Substitutions in a Nanobody Designed Against YjbR

The target was the YjbR protein of Microbacterium azadirachtae. The site was a mostly helical surface with adjoining loops, where acidic and basic side chains lay among nonpolar ones. The binder was a nanobody (VHH) of 122 residues, with three variable loops, CDR1 to CDR3, set on a framework.

Target sequence: MATIEDVRDLGSSLERSYEVSVRGRRKFRVGQLVYVAFSPDALIMEFGFPKELRDGLVGGQPEKFQLPSPSDMRFHWVRADLAALDPGEAREFVVDAWRMVVPQKLSRAYDLAHPEGPA

Starting nanobody: QVQLVESGGGSVQPGGSLRLSCVVSGYTFGIYLMGWFRQVPGKGLEWVSGIDTDTDYTYYADSVKGRFTISQDNAKNTVYLQMNSLKPEDTAMYYCAAIWRRPGTLRSSFYWGKGTQVTVSS

A model of the two together, with the target as the first chain:
Amino acid sequence: MATIEDVRDLGSSLERSYEVSVRGRRKFRVGQLVYVAFSPDALIMEFGFPKELRDGLVGGQPEKFQLPSPSDMRFHWVRADLAALDPGEAREFVVDAWRMVVPQKLSRAYDLAHPEGPA
Amino acid sequence: QVQLVESGGGSVQPGGSLRLSCVVSGYTFGIYLMGWFRQVPGKGLEWVSGIDTDTDYTYYADSVKGRFTISQDNAKNTVYLQMNSLKPEDTAMYYCAAIWRRPGTLRSSFYWGKGTQVTVSS
């Protein structure tokens, strides 16, 4: 069961990323690009996700993920019920969304610096 | 399905040089980065260097910039780490890694070699 606090450090620590609050909604941004946004009660996380993969994600795990609003369907967005996610899972989606909004050199530097490692 | 075999480790004096090699074999589709990592007994894994296999763009940890050079020879499926001006703190087991991403996903996976020892001491 994840909460906003399980991912909040990423919003400030990922390269070029910062957290803002807009009309009671917390958001993670790179420059002017929002890549994660939370509902006012922080129970729903909206995050960047390739729209060509979205139907598979939502259809495969409808207890966790939902389509965005009709007006947002043309953009790369998905909604997650945070309580239905593990904290590690939620963190992975935040990093994936961040990868979509930074130059490839930065996302690849991150990948190298965060190996899944030999035991 | 992917195998990584490191070679070129050994013992050298401070200020010396070594060249590590990593031969990649098997099904390499989806590999987009190759990297070198090192581990000192009792410490965590430390990233050293990486190379984008498509563009040849190179990455270095601050501790090795100017001393180490990563390169690749795609005809031989080999990645190299030229280590110059070696210091005692460079002593570690060095691992080659291939970073792989399955098409249609955003998640990456690592394939690891078995490691090659580098020892820098007088």

Residues are numbered sequentially along each chain, not by an antibody scheme. All structures and outcomes were computed predictions about the interface, and none was measured. Each step was made from, and compared with, the parent sequence, meaning the best design up to that point.

1. The substitution Phe29Ser replaced a CDR1 residue that had no consistent contact with the target. It left the nanobody, by prediction, about as good a binder as before. Serine made no consistent contact either, which suggested that the interface had little use for a ring here. The parent sequence was retained.

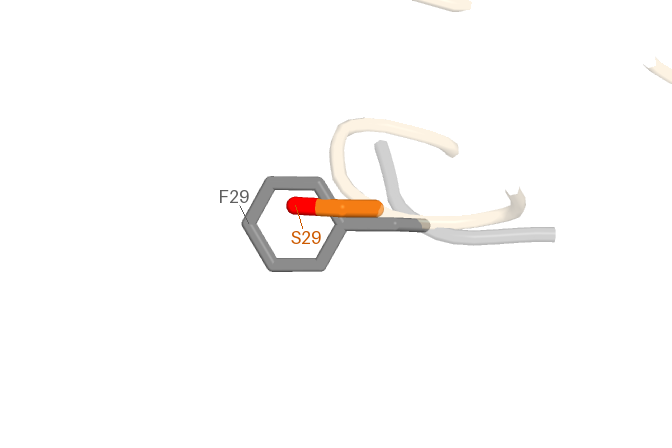
Phe29Ser, with the old side chain gray and the new one orange; target residues, blue in the close-ups, are here too distant to be drawn. Each close-up shows one of several predicted models, with close polar atoms joined by dashes; the text counts only contacts that most of the models share.

2. Ser109Gly removed a CDR3 side chain that only grazed target Glu116. In this variant, the modelled hold on the target was essentially unchanged. Glycine still grazed Glu116, while binder Arg102 gained a salt bridge to that glutamate and binder Arg101 lost its bridge to target Asp111. The gain and loss may have cancelled, and the substitution was not kept.

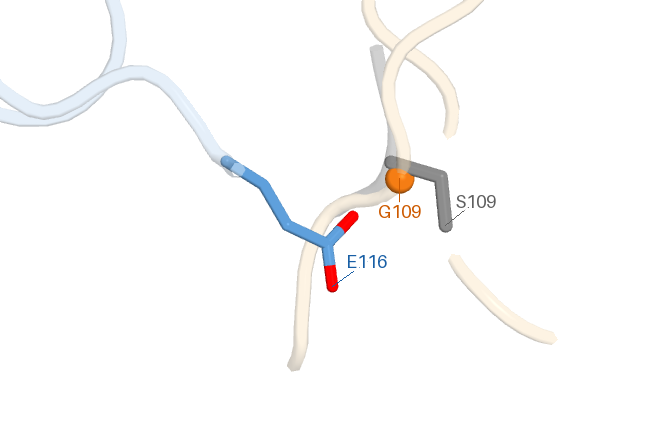
Ser109Gly, shown with target Glu116.

3. Ser109Tyr put a large aromatic group in place of the same serine beside target Glu116. Predicted binding stayed about where it was. The tyrosine found no lasting partner, and new packing of framework Tyr95 against target Pro118 brought no evident benefit. The starting design remained the parent sequence.

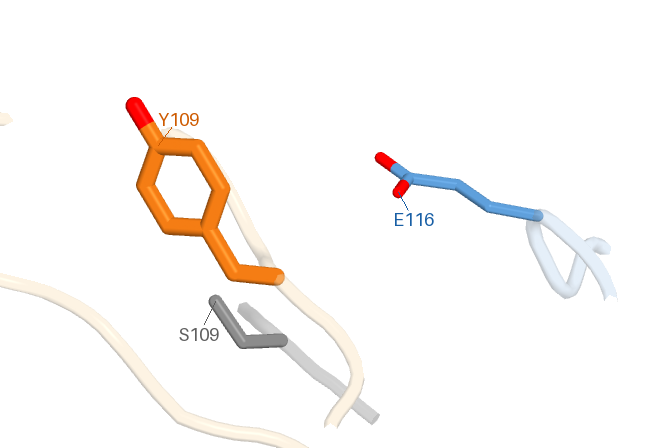
Ser109Tyr, shown with target Glu116.

4. This step combined Leu33Tyr, Tyr57Glu and Phe110Val. In the parent sequence, Leu33 of CDR1 lay against target Arg108 and Leu112, Tyr57 of CDR2 against target Lys105, and Phe110 of CDR3 against target Pro115. The substitutions left the predicted hold far looser and were discarded. The variant could not be placed reliably on the target, so its contacts were unknown, and no single substitution could be blamed.

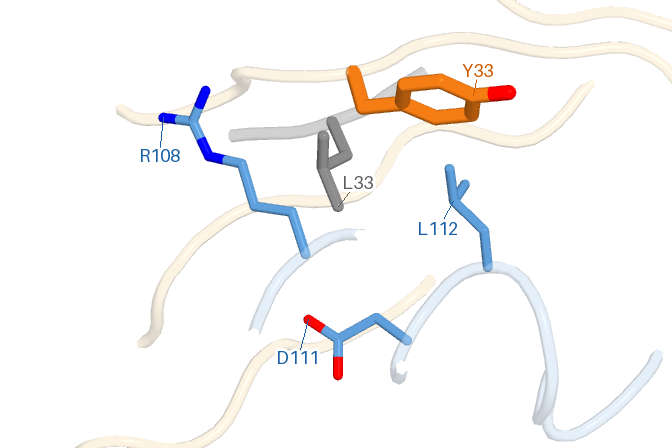
Leu33Tyr, shown with target Arg108, Asp111 and Leu112.

5. Asp52Leu, Trp100Tyr and Ser108Thr were made together. Asp52 of CDR2 formed a salt bridge with target Arg108; in CDR3, Trp100 had no regular partner and Ser108 brushed target Asp111 and Glu116. The set left the nanobody a much weaker predicted binder and was dropped. No dependable model of the complex emerged. Leucine cannot form a salt bridge, which offered one possible cause, although this step did not separate the three changes.

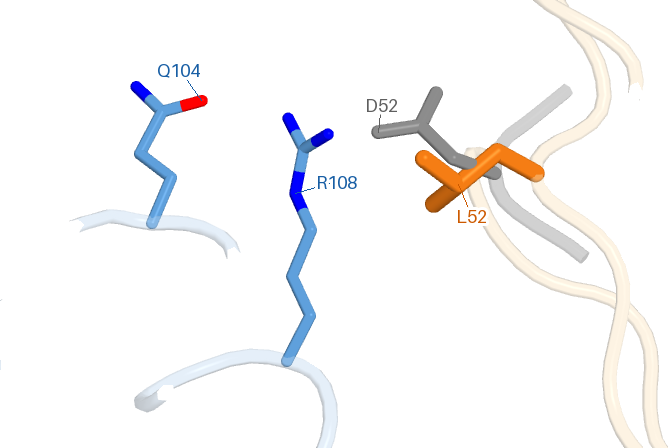
Asp52Leu, shown with target Gln104 and Arg108.

6. Leu33Ala shortened the CDR1 side chain that rested on target Arg108 and Leu112. In this variant, the computed hold was far weaker, and the bound arrangement was uncertain. Leucine can pack against both another leucine and the hydrocarbon stem of an arginine, whereas the methyl group of alanine probably could not reach them. Leu33 was retained.

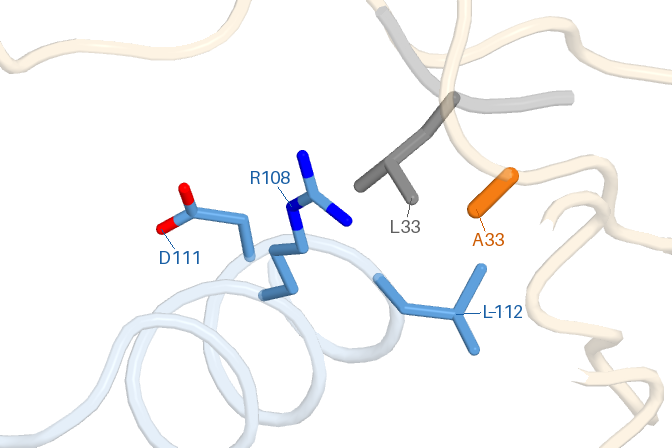
Leu33Ala, shown with target Arg108, Asp111 and Leu112.

7. Phe29Ser and Leu33Ala were combined with Pro103Arg in CDR3. Of the original residues, only Leu33 consistently met the target, at Arg108 and Leu112. Predicted binding went down sharply, with no trustworthy placement of the nanobody, and the parent sequence stood. Leu33Ala had done as much on its own, so the result said little about Pro103Arg.

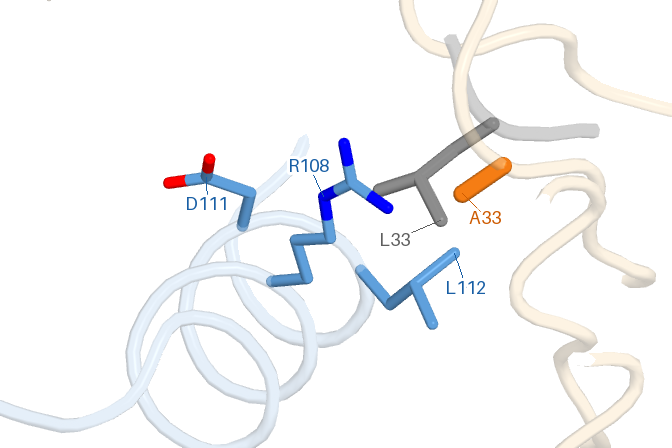
Leu33Ala from the combined variant, shown with target Arg108, Asp111 and Leu112.

8. Asp52Gln exchanged the CDR2 carboxylate that paired with target Arg108 for a longer, neutral amide. It left the modelled hold far looser than that of the parent sequence and was rejected. No reliable complex was available to inspect. Since glutamine can still form hydrogen bonds, the likely inference was that this position needed the negative charge of aspartate, its short reach, or both.

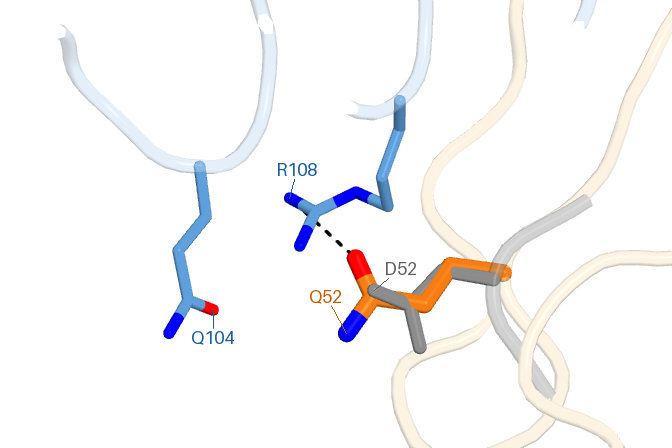
Asp52Gln, shown with target Gln104 and Arg108.

9. Tyr32Trp, Arg107Tyr and Ser108Asp came next. Tyr32 of CDR1 leaned on target Arg108 and hydrogen-bonded to target Asp111. In CDR3, Arg107 packed and formed a salt bridge with target Glu92, while Ser108 brushed target Asp111 and Glu116. The combination left a far weaker binder in the prediction and was not kept. Its position on the target was unresolved. Lost polar interactions, or a new acid near target acids, could each have contributed.

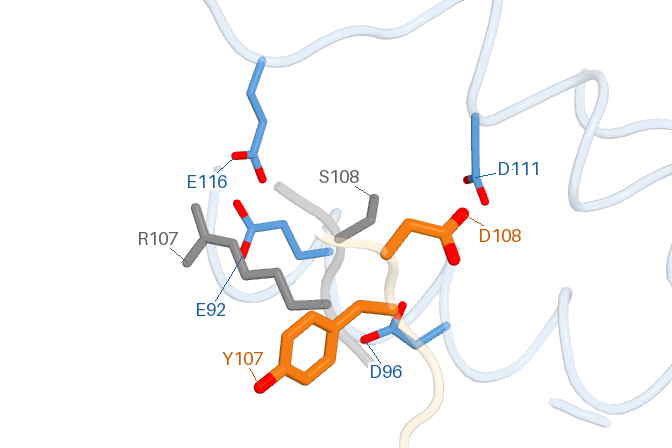
Arg107Tyr and Ser108Asp, shown with target Glu92, Asp96, Asp111 and Glu116.

10. Trp100Arg replaced a bulky CDR3 aromatic residue, which had no persistent target contact, with a flexible, charged one. In this variant, the predicted hold was stronger. The arginine had no persistent contact either, and framework Leu45 lost its packing against target Pro115, so the contacts did not explain the gain. Trp100Arg was carried forward in the new parent sequence.

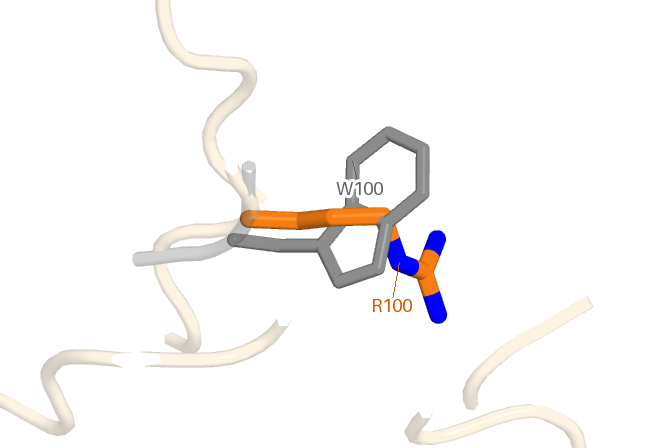
Trp100Arg, with no target residue near enough to be drawn.

11. Ser108Tyr enlarged a CDR3 residue that now lightly touched target Asp111. Computed binding went down. This happened although the tyrosine packed against target Arg99 and Asp111, and binder Leu45 regained target Pro115. Fitting the ring may have cost the loop more than the added contacts returned. The serine was retained.

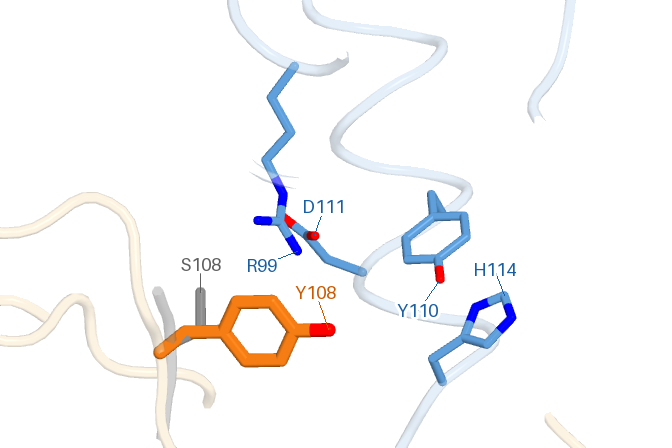
Ser108Tyr, shown with target Arg99, Tyr110, Asp111 and His114.

12. Leu33Trp, Tyr57Asp and Ile99Leu were introduced together. Leu33 sat against target Arg108 and Leu112, Tyr57 met target Lys105, and Ile99 of CDR3 just reached target Leu112. These substitutions left the expected hold far looser, with no credible bound structure, and were discarded. Every variant lacking Leu33 had so far fared badly, consistent with a space suited to leucine, although only alanine had been tested alone.

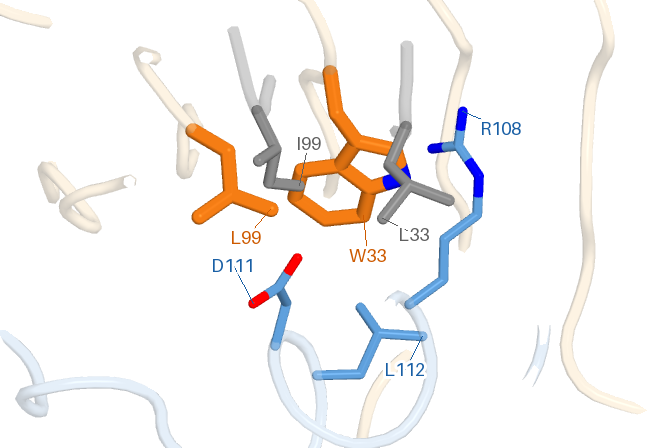
Leu33Trp and Ile99Leu, shown with target Arg108, Asp111 and Leu112.

13. Ser109Gln changed a CDR3 serine that had no stable target contact in the current parent sequence. It left the nanobody a stronger predicted binder. Glutamine itself only skimmed target Glu116, but binder Phe110 and Trp112 now packed against that residue. A long polar side chain may have adjusted its neighbours in a way that glycine and tyrosine had not, though those were tested before Trp100Arg. Ser109Gln joined the parent sequence.

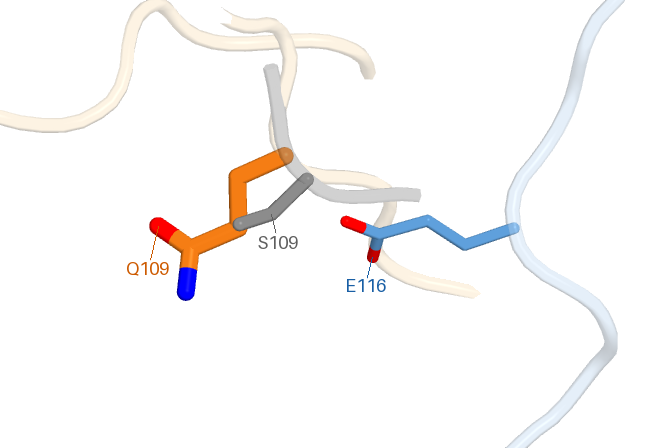
Ser109Gln, shown with target Glu116.

14. This step combined Phe29Ser, Ile99Ala and Arg107His. Phe29 had no regular partner, Ile99 just reached target Leu112, and Arg107 lay against target Glu92, forming salt bridges with it and with target Asp96. In this variant, the modelled hold was far stronger. Ser29 and Ala99 made no lasting contacts, but His107 packed against target Glu92, Phe93 and Asp96, with both side-chain and backbone hydrogen bonding to Asp96. Binder Asp52 gained a hydrogen bond to target Gln104, binder Thr105 met target Phe93, and binder Phe110 met target Asp111, while the packing of Phe110 and Trp112 against target Glu116 disappeared. The compact histidine ring may have let CDR3 settle closer to the helix, but no variant isolated its contribution. All three substitutions were carried forward.

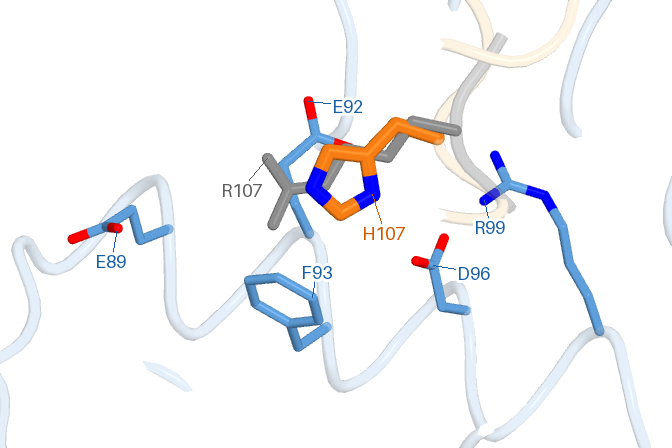
Arg107His, shown with target Glu89, Glu92, Phe93, Asp96 and Arg99.

15. Tyr57Val replaced the CDR2 ring that rested on target Lys105 with a small, branched side chain. Predicted binding stayed roughly level. Valine made no sustained contact, which implied that the packing of Tyr57 against the flexible lysine had been worth little. The parent sequence kept its tyrosine.

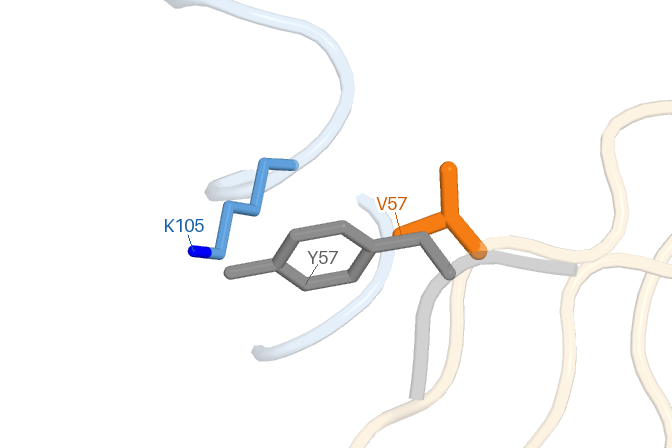
Tyr57Val, shown with target Lys105.

16. Tyr32Trp, Tyr59Phe and Ser108Lys were made together. Tyr32 lay on target Arg108 and hydrogen-bonded to target Asp111; Tyr59 of CDR2 spanned target Lys105, Arg108, Ala109 and Leu112; and binder Ser108 now packed against target Asp111. The set left the computed hold far looser and was dropped. The complex could not be modelled with confidence. Added bulk near target Asp111 was a plausible cause, but loss of the Tyr59 hydroxyl could not be excluded.

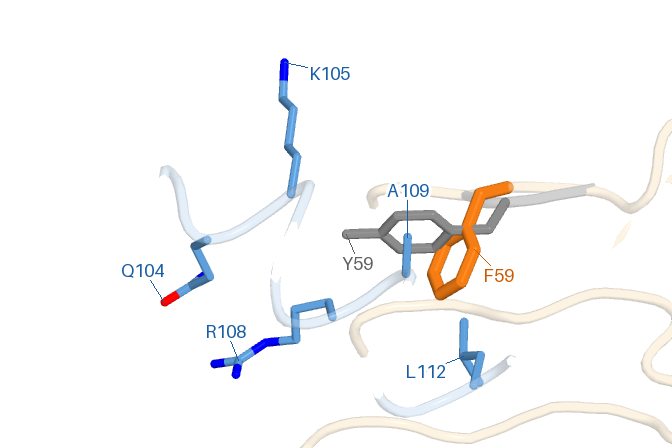
Tyr59Phe, with the variant laid onto the earlier design's pose, shown with target Gln104, Lys105, Arg108, Ala109 and Leu112.

17. Gly104Arg added a long, charged side chain where CDR3 lightly touched target Phe49 and Leu53. It left the nanobody a much weaker binder by prediction. The arginine packed against target Gly56 and hydrogen-bonded to its backbone, but binder Ser108 lost its packing against target Asp111. Glycine permits close approaches and backbone angles that other residues disfavor, so its replacement may have distorted the loop. Gly104 was retained.

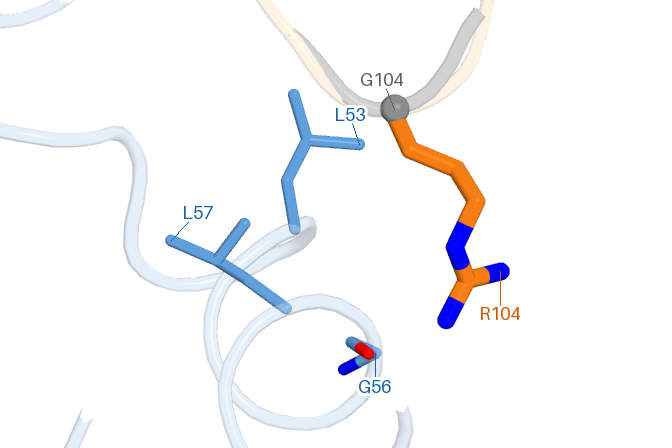
Gly104Arg, shown with target Leu53, Gly56 and Leu57.

18. Leu33Ala, Gly104Phe and His107Arg were combined. Leu33 rested on target Arg108 and Leu112, Gly104 grazed target Phe49 and Leu53, and His107 engaged target Glu92, Phe93 and Asp96. Predicted binding fell steeply, no dependable complex was obtained, and the parent sequence stood. Leu33Ala alone might have accounted for the fall, so the other two substitutions could not be judged separately.

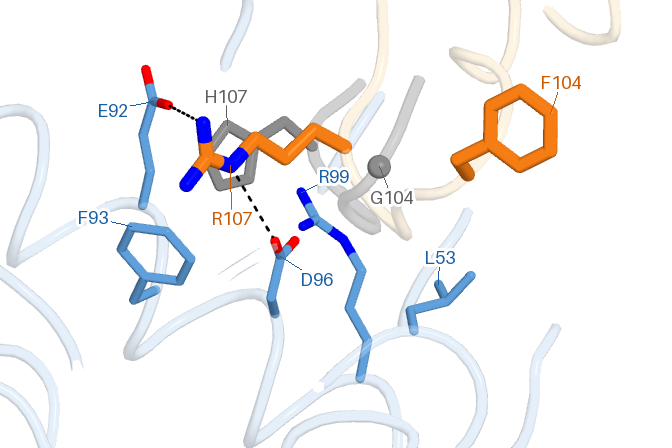
His107Arg and Gly104Phe, shown with target Leu53, Glu92, Phe93, Asp96 and Arg99.

The best design was therefore that of step 14, carrying Phe29Ser, Ile99Ala, Trp100Arg, Arg107His and Ser109Gln. It was predicted to bind far better than the starting nanobody, and its interface was modelled with confidence.

Final sequence: QVQLVESGGGSVQPGGSLRLSCVVSGYTSGIYLMGWFRQVPGKGLEWVSGIDTDTDYTYYADSVKGRFTISQDNAKNTVYLQMNSLKPEDTAMYYCAAARRRPGTLHSQFYWGKGTQVTVSS

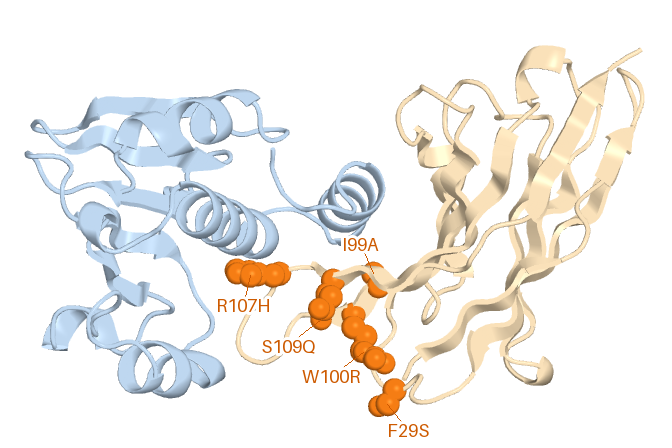
The final complex, with the target pale blue, the binder pale orange, and the side chains that differ from the start as orange spheres.

For this target, the predictions favored a binder anchored around target Arg108, Asp111 and Leu112. The clearest preferences were a medium-sized aliphatic side chain at binder position 33 and a short acid at position 52, since single substitutions at either were very costly. Aromatic binder residues surrounded them: Tyr32, Trp47, Tyr59 and Phe110 met the same helix, while Phe37, Phe110 and Trp112 met target Pro115. None of these aromatic residues was tested alone.

In CDR3, the predictions favored glycine at 104 and a small residue such as serine at 108. Between them, Thr105, Leu106 and His107 covered the region around target Phe93 and Asp96 through packing and hydrogen bonds, although the histidine was favored only as part of a set with Ser29 and Ala99. Arginine at binder position 100 and glutamine at 109 each improved predicted binding with little or no direct contact, and positions 29 and 57 tolerated smaller side chains. The changes to avoid were shortening Leu33, neutralizing Asp52, and placing bulky residues at binder positions 104 or 108, where predicted binding fell even when the new side chain made additional contacts.